Researcher: The target is the bacterial nucleoid-associated protein ENS75_19035.

Target sequence: MQNMGNLIKKMQQDMEKMQKELGDSELVGEDPSKKVTCKVNGHKEVLEIKIDPSVMDPDDPSLLEDLVLFAVRDAMTKAEEHAQKKMGSITKGLPMPNIPGLKF

Starting antibody Fv: VH: QVQLQQSGPRLVRPSQTLSLTCAISGDSITNQHGFWSWIRQSPSRGLEWLGRTLGFLEDFNDYAVSVKSRITVNPDTSRNQFTLQLNSVTPEDTALYYCARTTVRRSLPGLAFDYWGQGTLVTVSS VL: QSALTQPASVSGSPGQSITISCTGTSSDVGQLQYLSWYQQHPDKAPKVLLYEVTKRPSGVSSRFSGSKSGNTASLTISGLQAEDQADYHCSSYADGGTYVFGGGTKLTVL

Modeller: Every structure and outcome here is predicted by a model, and none comes from a binding measurement.

Researcher: I number each chain sequentially, marking heavy and light residues H: and L: and leaving target residues unprefixed. What does L:p.Lys55Gly do in CDR-L2?

Modeller: Predicted binding is about the same, so the parent sequence, our running best, stays. Glycine removes a positive charge near the target's Arg73, but the salt bridge from L:Glu52 to Arg73 also disappears. The two effects may cancel.

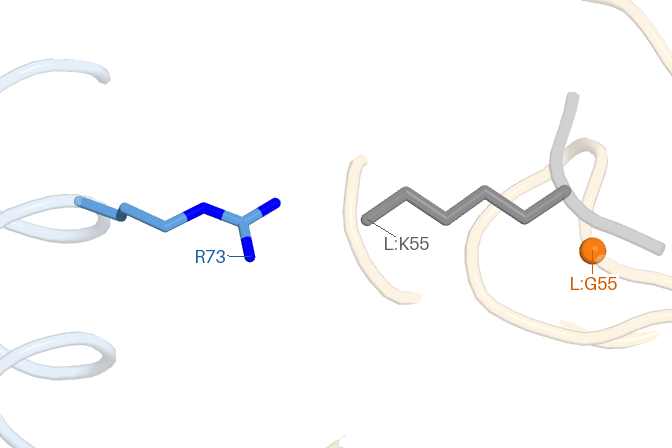
L:p.Lys55Gly beside Arg73, with the old side chain gray, the new one orange and the target's residues blue. Dashes in these pictures mark polar contacts in a single prediction; the description keeps to bonds found in a majority of the models.

Researcher: And H:p.Phe56Glu + H:p.Leu57Gln + H:p.Val104Leu + L:p.Tyr34Val?

Modeller: Computed binding hardly moves, and the mutant is set aside. In CDR-H2, position 56 has no stable contact either way, while H:Gln57 gives up leucine's packing against Lys35. In CDR-H3, H:Leu104 keeps Pro32 and Leu67 but loses Phe70, and L:Val34 in CDR-L1 also loses Phe70. Contacts with Ser33, Thr77 and Glu81 are lost elsewhere. The contacts do not explain why all this is tolerated.

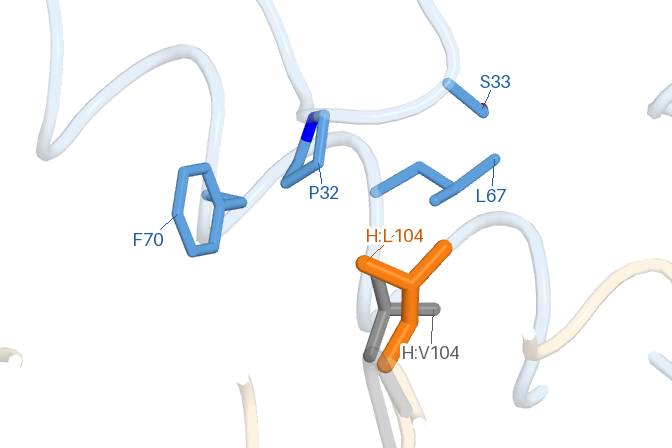
H:p.Val104Leu with Pro32, Ser33, Leu67 and Phe70.

Researcher: What about L:p.Tyr34Val alone?

Modeller: Predicted binding is weaker. The tyrosine lies against Phe70 on a target helix, and valine may be too short to reach it. The mutant has no reliable bound structure, however, and the previous combination tolerates the same replacement, so its cost seems to depend on context.

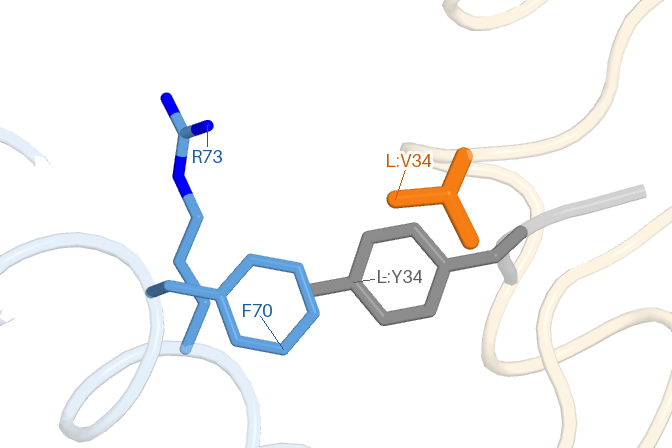
L:p.Tyr34Val with Phe70 and Arg73.

Researcher: Next door in CDR-L1, how does L:p.Gln33Asp fare?

Modeller: It is computed to be unfavorable. Glutamine both hydrogen-bonds to Thr77 and rests against it, whereas the shorter aspartate keeps only the bond. Reduced packing or the added negative charge may outweigh a new backbone hydrogen bond between L:Gln31 and Glu81.

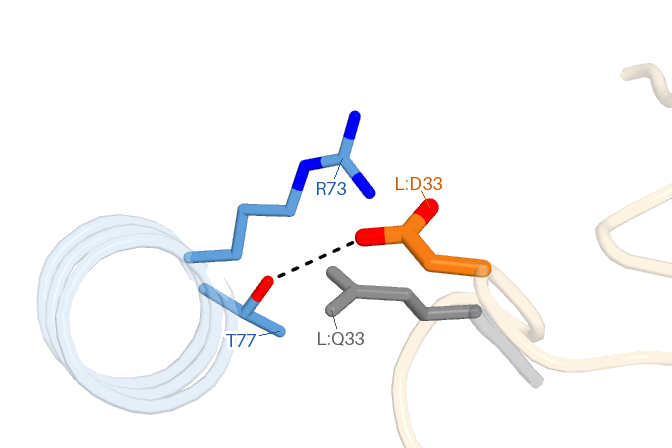
L:p.Gln33Asp with Arg73 and Thr77.

Researcher: And L:p.Tyr34Phe?

Modeller: Predicted binding is essentially unchanged, and the parent sequence keeps tyrosine. Phenylalanine still meets Phe70, suggesting that the aromatic ring supplies this contact and the hydroxyl is dispensable.

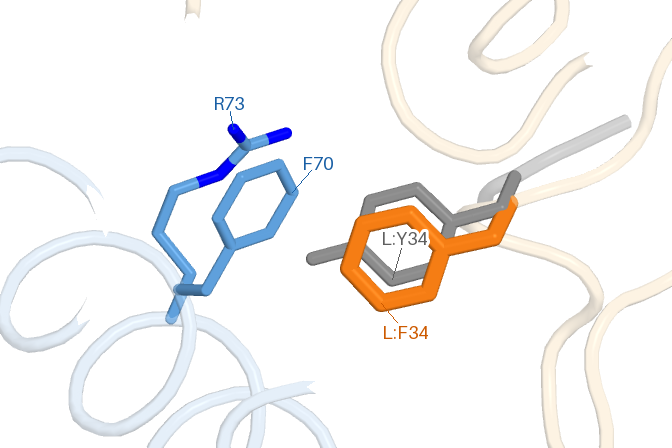
L:p.Tyr34Phe with Phe70 and Arg73.

Researcher: What happens with H:p.His33Phe in CDR-H1?

Modeller: Computed binding goes down. Histidine hydrogen-bonds to Asp60 and sits against Leu63. A larger ring with no polar atoms may suit that acidic neighbor poorly, although the mutant's placement is too uncertain to confirm this.

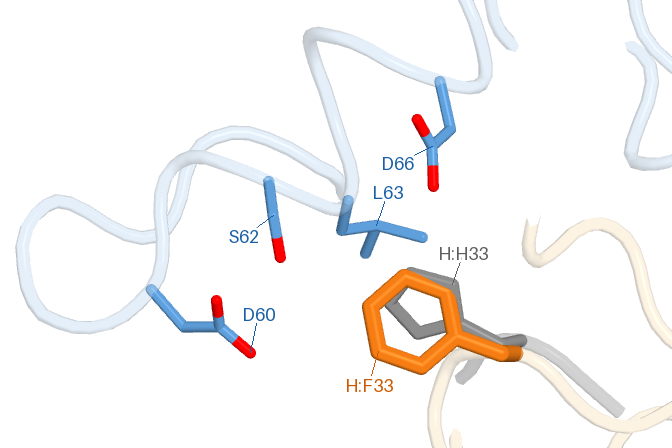
H:p.His33Phe with Asp60, Ser62, Leu63 and Asp66.

Researcher: What comes of L:p.Gln31Tyr + L:p.Gly96Asp?

Modeller: The pair is computed to be neutral and is not kept. In CDR-L1, glutamine rests against Thr77 and Glu81, while tyrosine rests against Lys78 and Glu81. In CDR-L3, glycine only grazes Lys34, and aspartate makes a backbone hydrogen bond with it. The contacts leave it unclear why the extra bond brings no gain.

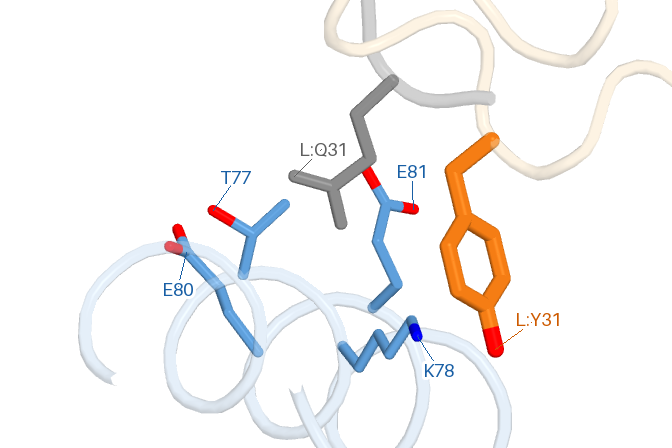
L:p.Gln31Tyr with Thr77, Lys78, Glu80 and Glu81.

Researcher: How about H:p.Phe35Met + H:p.Arg52Leu + L:p.Gln31Lys + L:p.Tyr34Phe?

Modeller: Predicted binding is much weaker, and no dependable complex emerges. In the parent sequence, H:Phe35 of CDR-H1 covers Pro32 and Ser33 in a target loop, H:Arg52 of CDR-H2 hydrogen-bonds to the Pro32 backbone, and L:Gln31 lies against Thr77 and Glu81. Leucine's side chain cannot make arginine's bond, so a disturbed hold on the loop is plausible. Only L:p.Tyr34Phe has a result on its own, a neutral one, and no single replacement can be blamed.

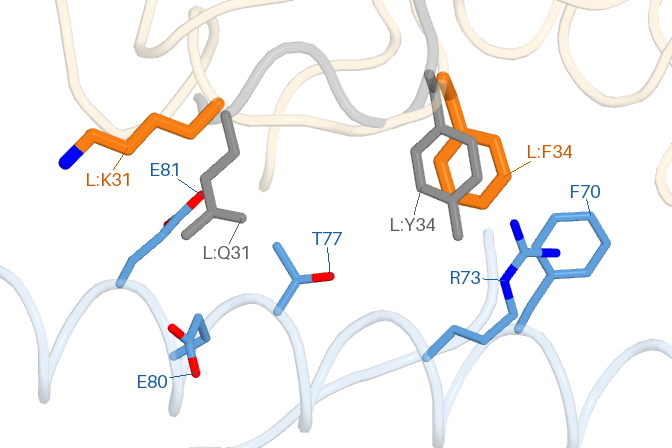
L:p.Gln31Lys + L:p.Tyr34Phe with Phe70, Arg73, Thr77, Glu80 and Glu81.

Researcher: What does H:p.Val104Ile do in CDR-H3?

Modeller: Computed binding stays level, so valine remains. Isoleucine meets the same hydrophobic patch of Pro32, Leu67 and Phe70, while the hydrogen bonds from H:Arg105 to Ser62 and from L:Gln33 to Thr77 drop out. The patch seems to accommodate a larger aliphatic side chain without rewarding it.

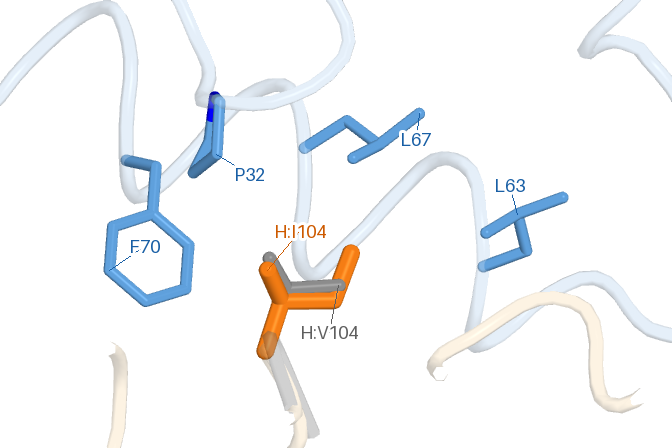
H:p.Val104Ile with Pro32, Leu63, Leu67 and Phe70.

Researcher: And H:p.Arg52Ile + H:p.Phe56Tyr + H:p.Arg105Tyr + L:p.Gln31His?

Modeller: This set is computed to be strongly unfavorable, and its contacts cannot be assigned reliably. It removes the arginines that hydrogen-bond to the Pro32 backbone and to Ser62, along with the glutamine against Thr77 and Glu81; H:Phe56 has no lasting contact to lose. Both mutants with a hydrophobic replacement for H:Arg52 fall steeply, which suggests that this arginine matters. Neither isolates it, though, and both also replace L:Gln31.

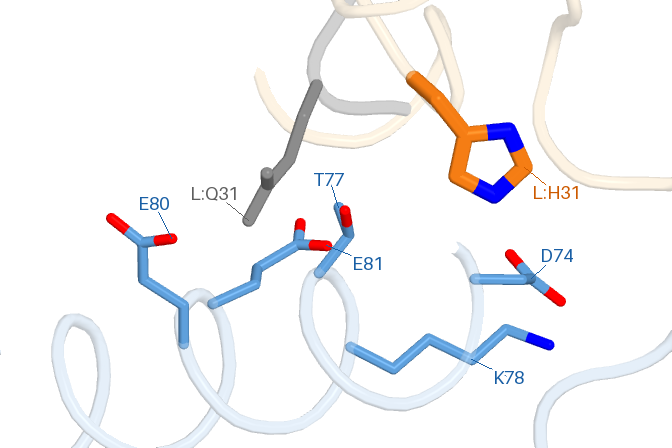
L:p.Gln31His, laid onto the parent sequence's pose, with Asp74, Thr77, Lys78, Glu80 and Glu81.

Researcher: How does L:p.Gln33Arg + L:p.Asp95Ser compare?

Modeller: Predicted binding is similar, and the parent sequence stands. L:Arg33 trades glutamine's contacts with Thr77 for packing against Arg73, bringing two positive charges together. In CDR-L3, L:Asp95 forms a salt bridge with Lys78 but sits near the negative Asp74. Serine removes both charge interactions and only brushes Lys78. Gains and losses may offset each other.

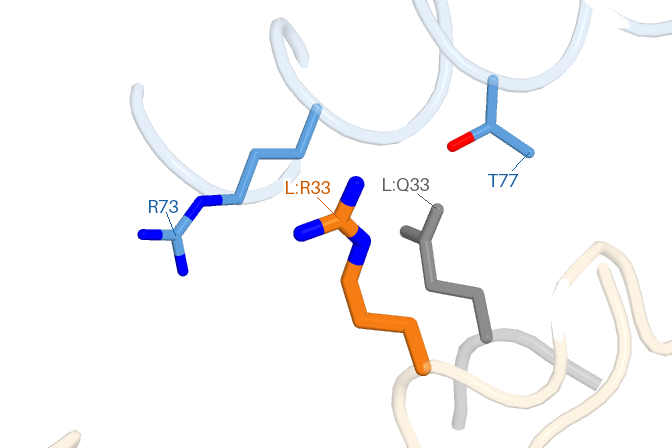
L:p.Gln33Arg with Arg73 and Thr77.

Researcher: What about L:p.Ala94Leu + L:p.Asp95Ser, both in CDR-L3?

Modeller: Computed binding goes up, and this mutant becomes the parent sequence. L:Ser95 now hydrogen-bonds to both Asp74 and Lys78. A hydroxyl can donate and accept hydrogen bonds, so it may suit these oppositely charged neighbors better than aspartate does. Neither L:Ala94 nor L:Leu94 makes a stable target contact, but leucine could help position the loop, since serine lacks these bonds in the previous mutant. The gain belongs to the pair, and comes despite H:His33 losing its contacts with Asp60 and Leu63.

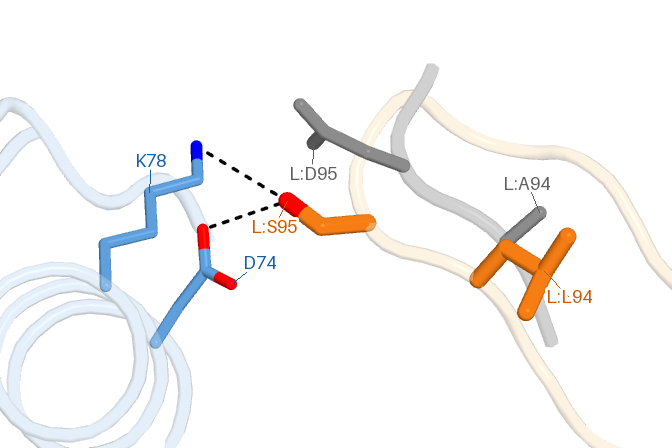
L:p.Ala94Leu + L:p.Asp95Ser with Asp74 and Lys78.

Researcher: On that background, what does H:p.Gly110Ala do in CDR-H3?

Modeller: Predicted binding is stronger, and the replacement is carried forward. Glycine has no consistent target contact, while alanine just reaches Phe70. H:Arg106 also settles against Phe70, although it comes close to the positive Arg73. With so slight a direct contact, alanine may act mainly by restricting the loop's flexibility.

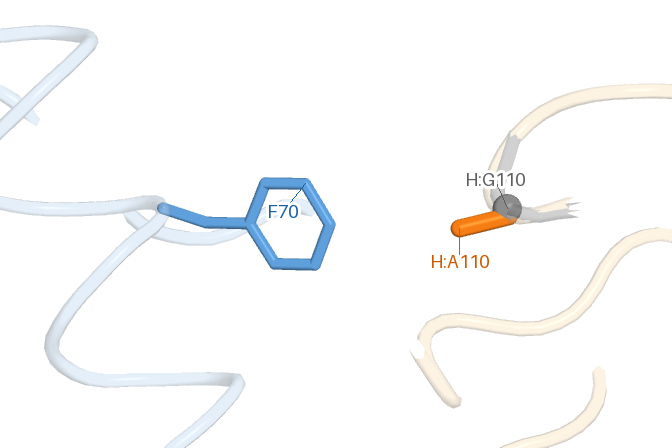
H:p.Gly110Ala with Phe70.

Researcher: And H:p.Gln32Leu in CDR-H1?

Modeller: Computed binding holds steady, so leucine is not adopted. In the current parent sequence, glutamine hydrogen-bonds to the Ser54 backbone and lies against Leu63. Leucine keeps only the Leu63 contact, and H:Leu57 loses its packing against Lys35. A more hydrophobic partner for Leu63 may make up for those losses.

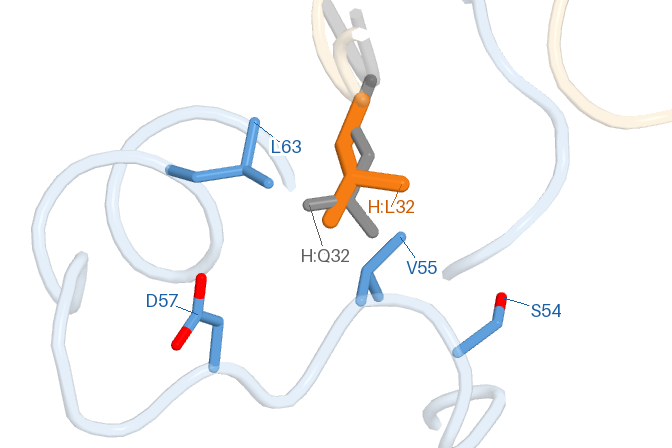
H:p.Gln32Leu with Ser54, Val55, Asp57 and Leu63.

Researcher: What happens with H:p.Gln32Lys + H:p.Leu54Ser + L:p.Gln31Val + L:p.Pro57Ala?

Modeller: The combination is computed to be favorable and becomes the parent sequence. H:Lys32 exchanges the Ser54 bond for a salt bridge with Asp57 and still lies against Leu63, a setting that suits a long aliphatic chain with a positive tip. H:Ser54 in CDR-H2 drops leucine's faint contact with Ser33, and L:Val31 leaves Thr77 and Glu81. In CDR-L2, neither L:Pro57 nor L:Ala57 engages the target stably. Elsewhere, H:Leu57 picks up Ser33 and L:Val29 picks up Glu81, while H:Phe35 loses Pro32. The salt bridge is a plausible contributor, but the four effects cannot be separated.

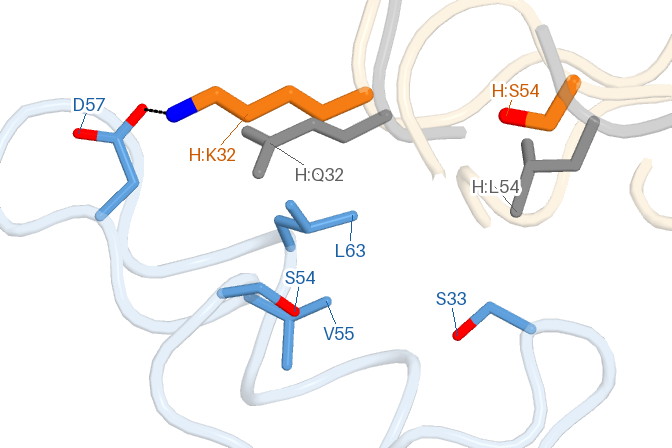
H:p.Gln32Lys + H:p.Leu54Ser with Ser33, Ser54, Val55, Asp57 and Leu63.

Researcher: Which sequence ranks highest overall?

Modeller: That last mutant, which carries H:p.Gln32Lys + H:p.Leu54Ser + H:p.Gly110Ala + L:p.Gln31Val + L:p.Pro57Ala + L:p.Ala94Leu + L:p.Asp95Ser. Its predicted binding is far stronger than that of the starting antibody, and its interface is modelled with confidence.

Final antibody Fv: VH: QVQLQQSGPRLVRPSQTLSLTCAISGDSITNKHGFWSWIRQSPSRGLEWLGRTSGFLEDFNDYAVSVKSRITVNPDTSRNQFTLQLNSVTPEDTALYYCARTTVRRSLPALAFDYWGQGTLVTVSS VL: QSALTQPASVSGSPGQSITISCTGTSSDVGVLQYLSWYQQHPDKAPKVLLYEVTKRASGVSSRFSGSKSGNTASLTISGLQAEDQADYHCSSYLSGGTYVFGGGTKLTVL

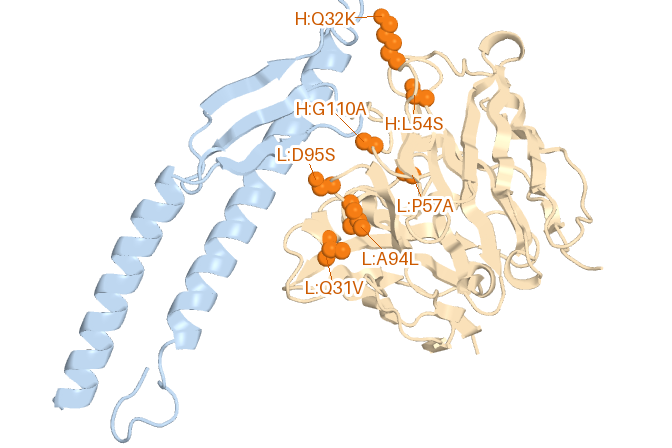
The whole final complex, with the target pale blue, the binder pale orange and the side chains that differ from the start as orange spheres.

Researcher: So what does this target want from a binder?

Modeller: The predictions favor a hydrophobic center over Pro32, Leu67 and Phe70, supplied by aliphatic side chains at H:104 and H:111 and an aromatic ring at L:34, with alanine preferred to glycine at H:110. Along the loop from Pro32 to Lys35, they favor keeping H:Arg52 as a hydrogen-bond donor, H:Phe35, H:Leu57 and H:Phe60 for packing, and H:Asp62 opposite Lys34.

Around that center, the favored design matches charges: H:Lys32, H:Arg105 and H:Arg106 pair with Asp57, Asp60 and Asp66, and L:Glu52 with Arg73. Neutral polar side chains seem to suit the helix further along, with L:Gln33 at Thr77 and L:Ser95, accompanied by L:Leu94, between Asp74 and Lys78.

The predictions argue against phenylalanine at H:33, aspartate at L:33, valine at L:34 on its own, and combinations that put a hydrophobic residue in place of H:Arg52.